The target, Immunity protein 40 from Atopobium (possibly a single domain of it): MENLKQETLEIMSKYGKGIDDIAFVCGDDYIIPTELFWKRADTEYEPSFGIVDVATDLKVVFCDGSWLERHNYDCSEWWEYKKTPSENDMVLERDVPSLFGWDDTLNEIRQGL

The starting nanobody: QVQLQESGGGLVQAGGSLRLSCAASGNRYVIIRTGWYRQAPGKEREFVASIYINGRINYADSVKGRFTISRDNAKNTVYLQMNSLKPEDTAVYYCAVLAVRLGPDLELYYYWGQGTQVTVSS

The two are predicted to dock like this:
């Protein structure tokens, strides 16, 4: 059993997002009030060994244009963080000590988790 | 597609005020950020102010305390109230929006207005 609100806060923290970074919450066709999302997300659900429970099109969109979306595989479901590269972003080149770090980004690996 | 219309520029004496307007909307688009930028002759375009759908606001240091950005949700319009204007504020002011097109794959689009001239005489 997992609490969707806690799950959301955990992945937001992993990517440096606070509550103030949320632009809106939506599905494929419309937005929902952010306060409603937090109220409805504060419930327990089973993310494993069952039919997908959280709405499959649910997304949390951040002010920088990145977002969380629902993914599923083999009777499990979870949030994934997505960001579209922008031509306006500064292009940097950096070394990294590895490409491998369980559930880490390149930046997290670079910083020595 | 996003429909964007800006207005409110003009000529004003130093110390005066102007209010710029930017109306932006589109079917299946959510406007997540509206910003004002300005470009004086011979200079690079610079950031002035922005407002996000969640209410977050940012200002350039050069305009803090003099300019106020706001949004009227009923009219889908963002305003830039410019007070205590200086000759250095003379520029073409551009409204720019970041829009998200809803769907299975979210798409981000940047839209720019045509610009409105603001001239502050000494």
């Amino acid at each position: 059993m997992e609490n969707l609100k806690q799950e959301t806060l955990e992945i937001m923290s992993k990517y440096g997002k606070g509550i103030d970074d949320i632009a809106f919450v939506c599905g494929d066709d419309y937005i929902i009030p952010t306060e409603l999302f937090w109220k409805r997300a504060d419930t327990e659900y089973e993310p494993s060994f069952g039919i997908v429970d959280v709405a499959t099109d649910l997304k949390v969109v951040f002010c920088d244009g990145s977002w969380l979306e629902r993914h599923n595989y083999d009777c499990s479901e979870w949030w994934e963080y997505k960001k579209t590269p922008s031509e306006n972003d500064m292009v940097l080149e950096r070394d990294v000590p590895s490409l491998f770090g369980w559930d880490d980004t390149l930046n997290e690996i670079r910083q020595g988790l | 597609q996003v429909q964007l219309q800006e207005s409110g520029g003009g000529l004003v004496q130093a110390g005066g005020s102007l209010r710029l307007s930017c109306a932006a909307s589109g079917n299946r688009y959510v406007i997540i950020r509206t910003g004002w930028y300005r470009q004086a002759p011979g200079k690079e375009r610079e950031f002035v102010a922005s407002i996000y759908i969640n209410g977050r606001i940012n200002y350039a240091d050069s305009v803090k305390g003099r300019f106020t950005i706001s949004r009227d949700n009923a009219k889908n319009t963002v305003y830039l109230q410019m007070n205590s204007l200086k000759p250095e504020d003379t520029a073409v002011y551009y409204c720019a929006v970041l829009a998200v097109r809803l769907g299975p794959d979210l798409e981000l689009y940047y839209y720019w207005g045509q610009g409105t001239q603001v001239t502050v005489s000494s």

The site centered on a target strand carrying A23, F24 and C26, flanked by acidic D20 and D21 on one side and D28 and D29 on the other. The nanobody's CDR1 reached F24 and the D28 loop, CDR2 lay by D20 through A23 and C63, and CDR3 stretched from F24 across to K59, G65 and W67. Numbering runs sequentially along each chain, with no antibody scheme.

Every structure and binding effect here was computed, with nothing measured. Substitutions are always in the nanobody, and each variant was compared with the parent sequence, the best design up to that point.

Following Y52W/N54I, predicted binding was sharply reduced. In CDR2, Y52 had rested against the target's C63, while N54 hydrogen-bonded to the target backbone at D20 and I22. Isoleucine's side chain cannot make such bonds, but the variant had no reliable modelled pose, so the damage could not be traced to either substitution.

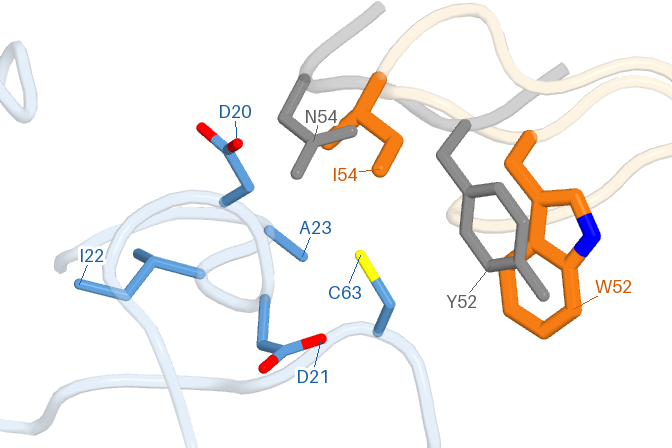
Y52W/N54I near target D20, I22 and C63, with old side chains in gray, new ones in orange and target residues in blue. Throughout, dashed lines are the polar contacts of just the one model drawn; the text goes by what most predictions agree on, which may be fewer bonds.

L108F/Y110E, in CDR3, made the nanobody bind better in the model. L108 had touched the target's G65, and the larger phenylalanine also reached V61 and W67, a plausible setting for an aromatic ring. Position 110 made no lasting contact before or after. The pair was carried forward into the parent sequence.

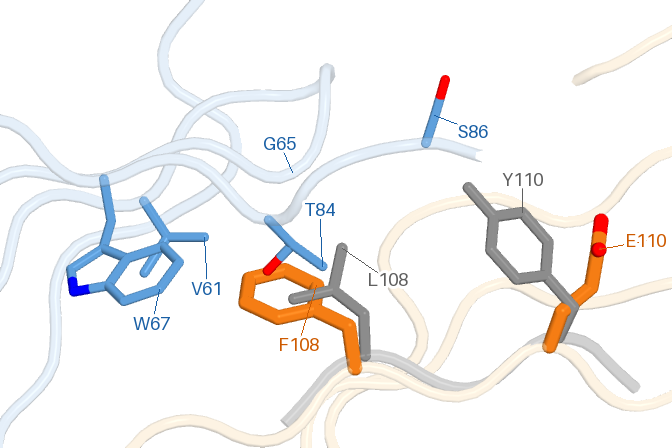
L108F/Y110E with target V61, G65 and W67.

By the model's reckoning, the N54Y variant was a much weaker binder than the parent sequence. Tyrosine settled against the target's A23 and F24 but gave up asparagine's hydrogen bonds to the backbone of D20 and I22. The added nonpolar contact apparently could not replace a small amide matched to that backbone.

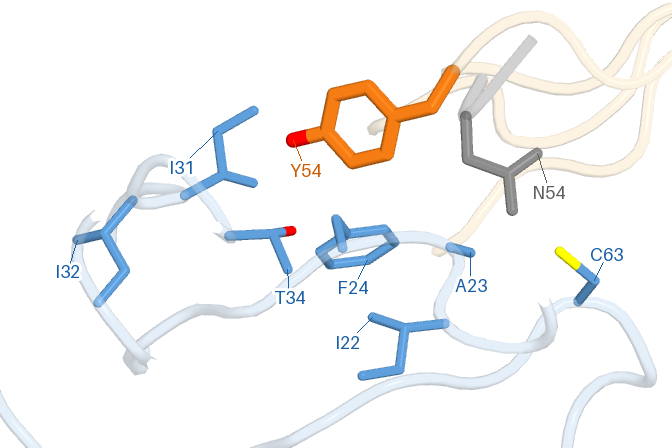
N54Y with target I22, A23 and F24.

The computed effect of N54I/R56Y on binding was unfavorable. I54 traded the backbone hydrogen bonds for contact with the target's A23 and C63. Y56 lost arginine's salt bridge to target D21 and its contact with C63, although it leaned on D20 and hydrogen-bonded to that residue's backbone. Either trade could have been costly beside this acidic patch.

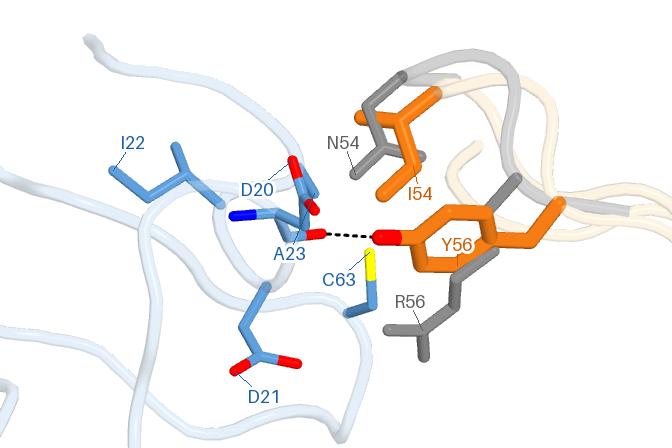
N54I/R56Y with target D20, D21, A23 and C63.

For predicted binding, R28G was roughly neutral. This CDR1 arginine had formed a salt bridge with the target's D29 and a hydrogen bond to the backbone of D28, and glycine kept neither. Meanwhile the nanobody's F108 picked up target T84. A salt bridge exposed to water often contributes little, which may have been the case here. The parent sequence kept R28.

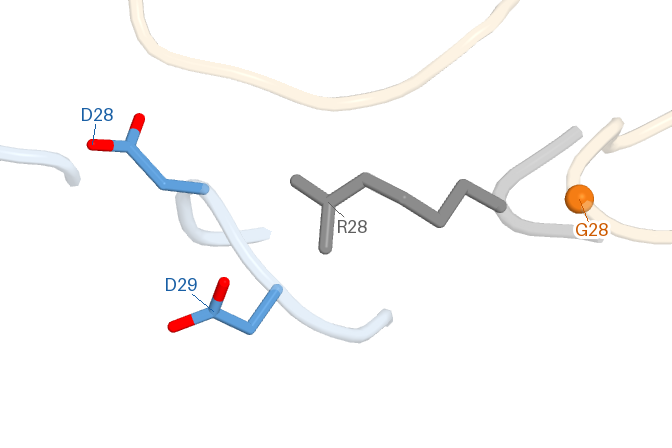
R28G with target D28 and D29.

When it came to R28E/I53V, modelled binding stayed about where it was. E28 had no stable contact with the target, and even reversing the charge near the acidic loop carried no evident net cost. In CDR2, the smaller valine still touched target A23, as isoleucine had. Neither substitution was kept.

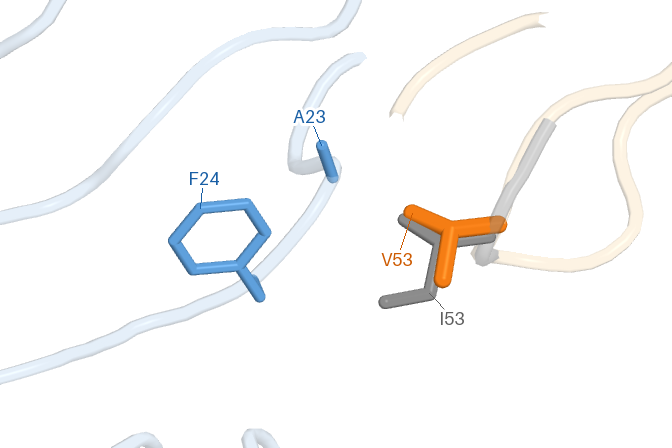
I53V with target A23 and F24.

Following G103N/P104I, predicted binding was reduced. In CDR3, the backbone of G103 had hydrogen-bonded to the target's D28 backbone and to K59, with P104 lying against D28. Their replacements only grazed those residues. Glycine allows unusual backbone angles and proline restricts them, so the original pair probably held the loop in a shape that fitted.

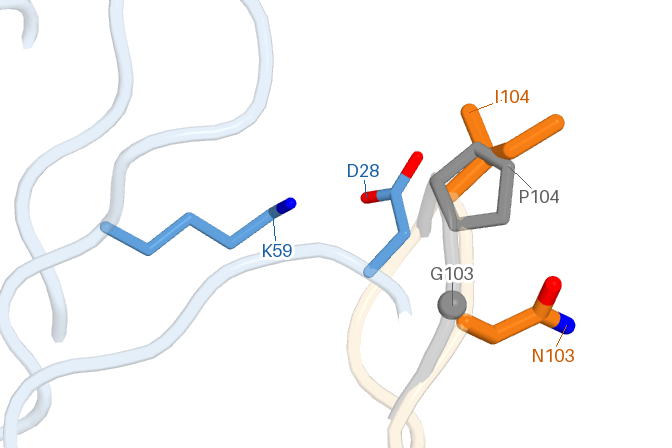
G103N/P104I with target D28 and K59.

P104F/L106Y made the nanobody bind far worse in the model. It removed the proline beside target D28 and the leucine nestled against target K59 and W67. Aromatic rings may have been too bulky here, but with no dependable pose, that remained a guess.

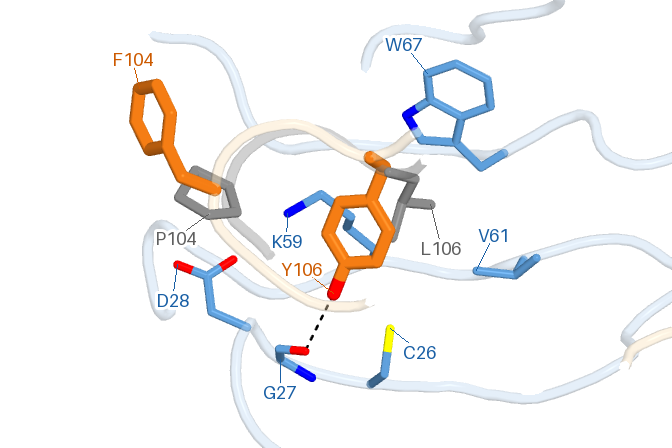
P104F/L106Y with target D28, K59 and W67.

The G103F/P104G variant was predicted to be a much weaker binder than the parent sequence. F103 merely brushed the target's D28 and D29, without the old backbone hydrogen bonds, and G104 hardly reached D28. Having a glycine one position later did not rescue the loop, suggesting that flexibility alone was not enough.

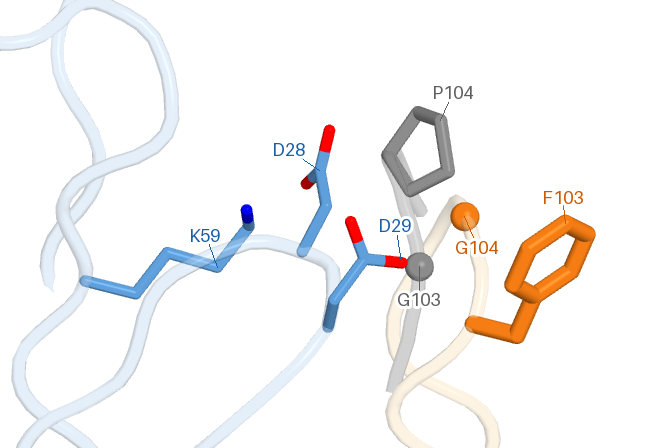
G103F/P104G with target D28, D29 and K59.

The modelled effect of N54D/L102M was strongly unfavorable. L102 had sat among the target's F24, C26 and Y30, a hydrophobic patch suited to leucine. Methionine is also hydrophobic, though more flexible, while aspartate introduced a negative charge where N54 had met the target's acidic patch. No trustworthy pose emerged to separate the effects.

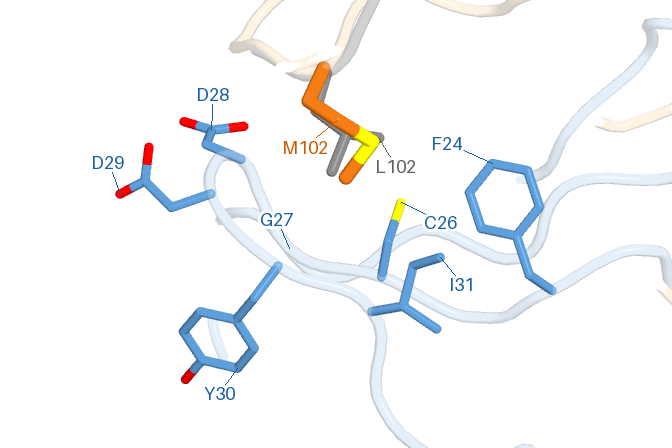
L102M with target F24, C26 and Y30.

For predicted binding, Y52S/P104A was highly detrimental. Serine still touched the target's C63, but alanine made only glancing contact with D28 and K59. Elsewhere, the nanobody's R33 gained a hydrogen bond to the C63 backbone, and its R28 lost the salt bridge to target D29. The result fitted a role for proline in shaping CDR3, though losing the tyrosine ring could also have mattered.

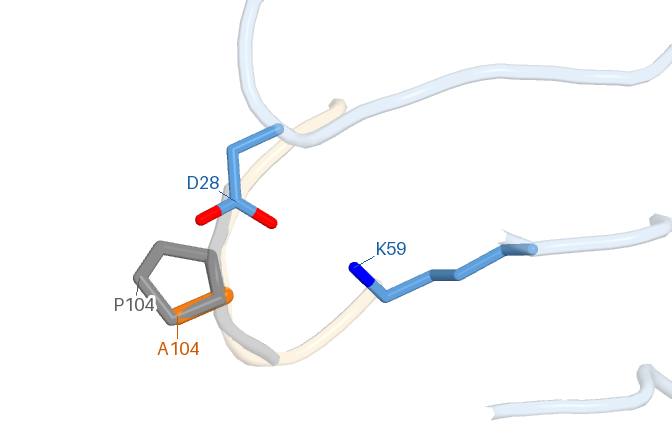
P104A with target D28 and K59.

With F108L, computed binding stayed about level. Restoring leucine kept the contact with target G65 and dropped those with V61 and W67. The ring's extra reach therefore seemed dispensable, and the contacts did not explain the earlier gain from L108F/Y110E. F108 remained in the parent sequence.

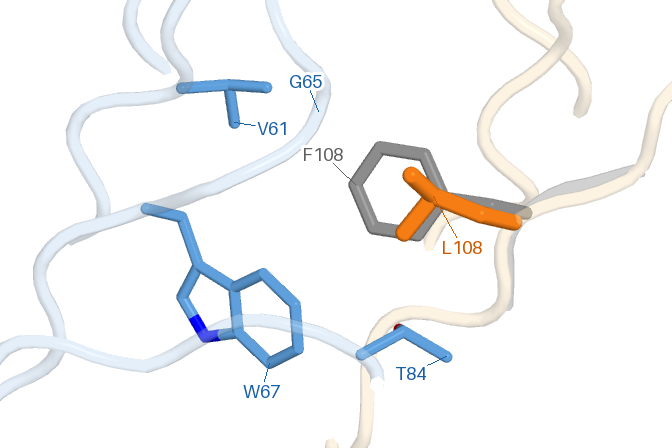
F108L with target V61, G65 and W67.

Following P104S/L106K, predicted binding was greatly reduced, and the model could not place the nanobody with confidence. Serine lacked the rigidity of the proline that had met target D28. Lysine put a positive charge where leucine had lain against target K59 and W67, so repulsion from K59 was another possible cause.

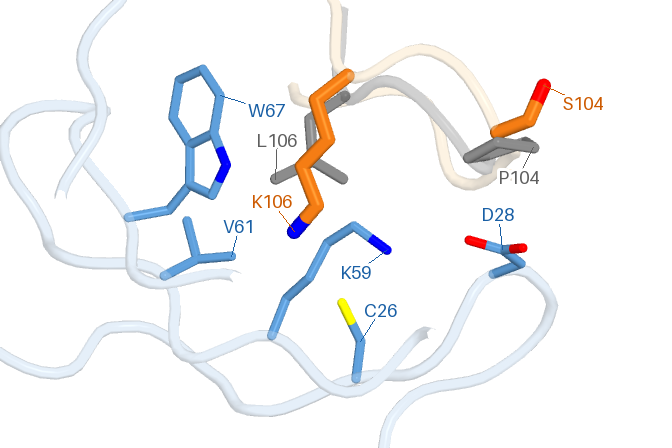
P104S/L106K with target D28, K59 and W67.

I32L/D105H made the nanobody a better binder in the model. In CDR1, I32 had touched the target's F24, whereas leucine, branching farther from the backbone, met A23 and C63. The nanobody's N54 also gained contact with A23, while its F108 lost V61. Position 105 had no consistent contact either way, although histidine removed a negative charge near an acidic target. Either substitution might have helped, and both joined the parent sequence.

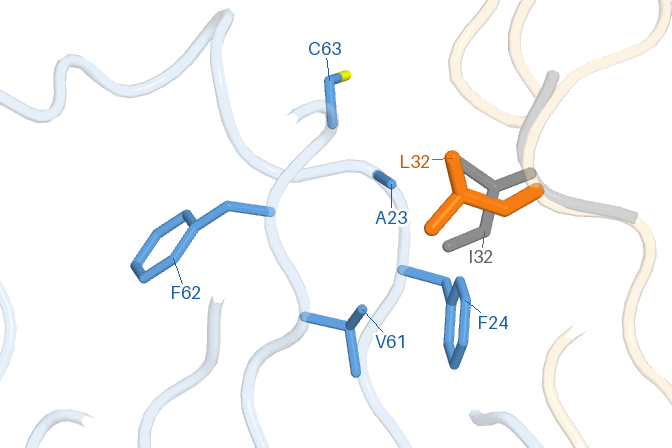
I32L with target A23, F24 and C63.

By the model's reckoning, the I53F variant was a stronger binder than the parent sequence. Isoleucine had contacted the target's A23 and F24, while phenylalanine lay against F24 and target I31. The ring probably covered this hydrophobic surface more fully. The gain came even though the nanobody's L32 lost A23 and its R56 lost a hydrogen bond to the target's D20 backbone. I53F was carried forward.

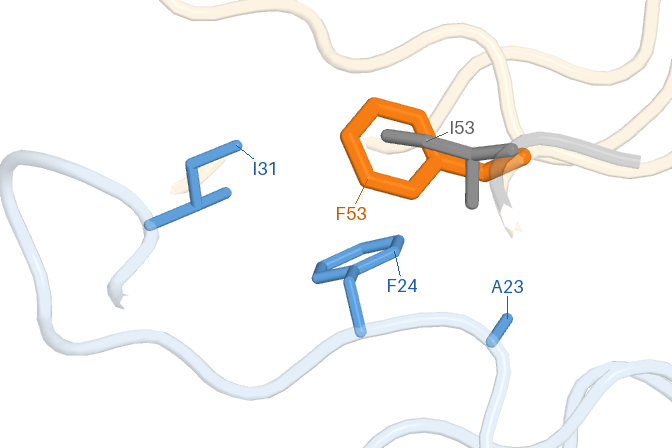
I53F with target A23, F24 and I31.

The predicted effect of L32F/L102I was strongly unfavorable. L32 had by then settled against target F24, and phenylalanine added A23 and C63. I102 retained leucine's contacts with target F24, C26 and Y30 and added D28 and D29. However, the nanobody's G103 lost its backbone bond to D28, R28 its salt bridge to D29, and F108 its contact with target W67. The new shapes seemed to have nudged the loops out of position, so touching more of the target did not mean fitting it better.

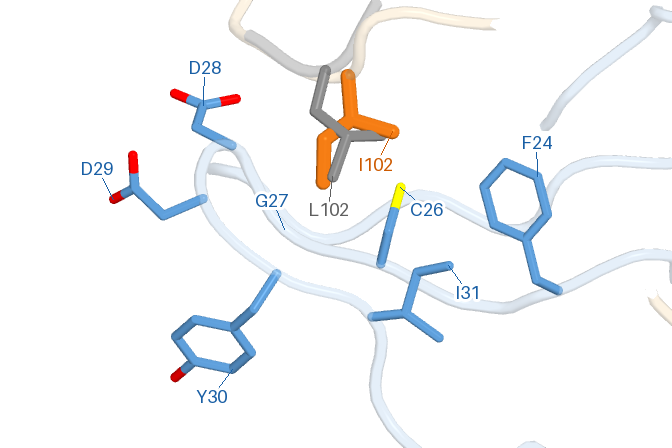
L102I with target F24, C26, D28, D29 and Y30.

For modelled binding, N54D on its own was highly detrimental. Asparagine had hydrogen-bonded to the target backbone at D20 and I22 and nestled against I22 and A23, but aspartate scarcely touched them. Although nearly the same shape, it lacks the amide's hydrogen-bond donor and carries a charge that target D20 and D21 would likely repel.

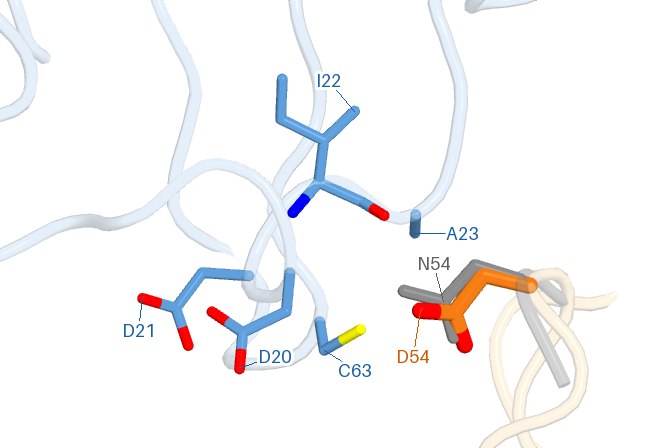
N54D with target D20, D21, I22 and A23.

The best design overall combined I32L, I53F, D105H, L108F and Y110E. It had a confidently modelled interface and was predicted to bind far better than the starting nanobody.

Its sequence: QVQLQESGGGLVQAGGSLRLSCAASGNRYVILRTGWYRQAPGKEREFVASIYFNGRINYADSVKGRFTISRDNAKNTVYLQMNSLKPEDTAVYYCAVLAVRLGPHLEFYEYWGQGTQVTVSS

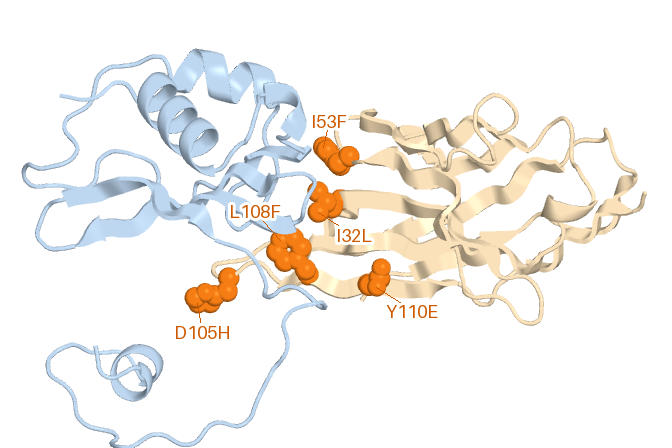
The final complex, with the target in pale blue, the nanobody in pale orange and side chains that differ from the start as orange spheres.

Against this target, the predictions favor a hydrophobic center with precise backbone hydrogen bonds on either side. In the center, the binder's V30, L32, F53, V100 and L102 gathered around target F24, and the aromatic ring at 53 was the only substitution shown to help by itself. Leucines at 32 and 102 are the safer choice, since replacing them together fared badly.

On the CDR2 side, the predictions favor asparagine at 54, whose amide met the target backbone at D20 and I22. Hydrophobic, aromatic and acidic replacements are all best avoided. On the CDR3 side, they favor G103 and P104 against target D28 and K59, with L106 beside W67. Every variant that altered this stretch lost ground, though always with paired substitutions. The same caveat applies to keeping the binder's Y52 by target C63 and R56 by target D21.

The edges looked more forgiving. Binder position 28 did not need its salt bridge, and 108 accepted leucine or phenylalanine. H105 and E110 arrived in favorable pairs without proving their own worth, and E110 ended up close to the like-charged target E87, so it deserves a second look.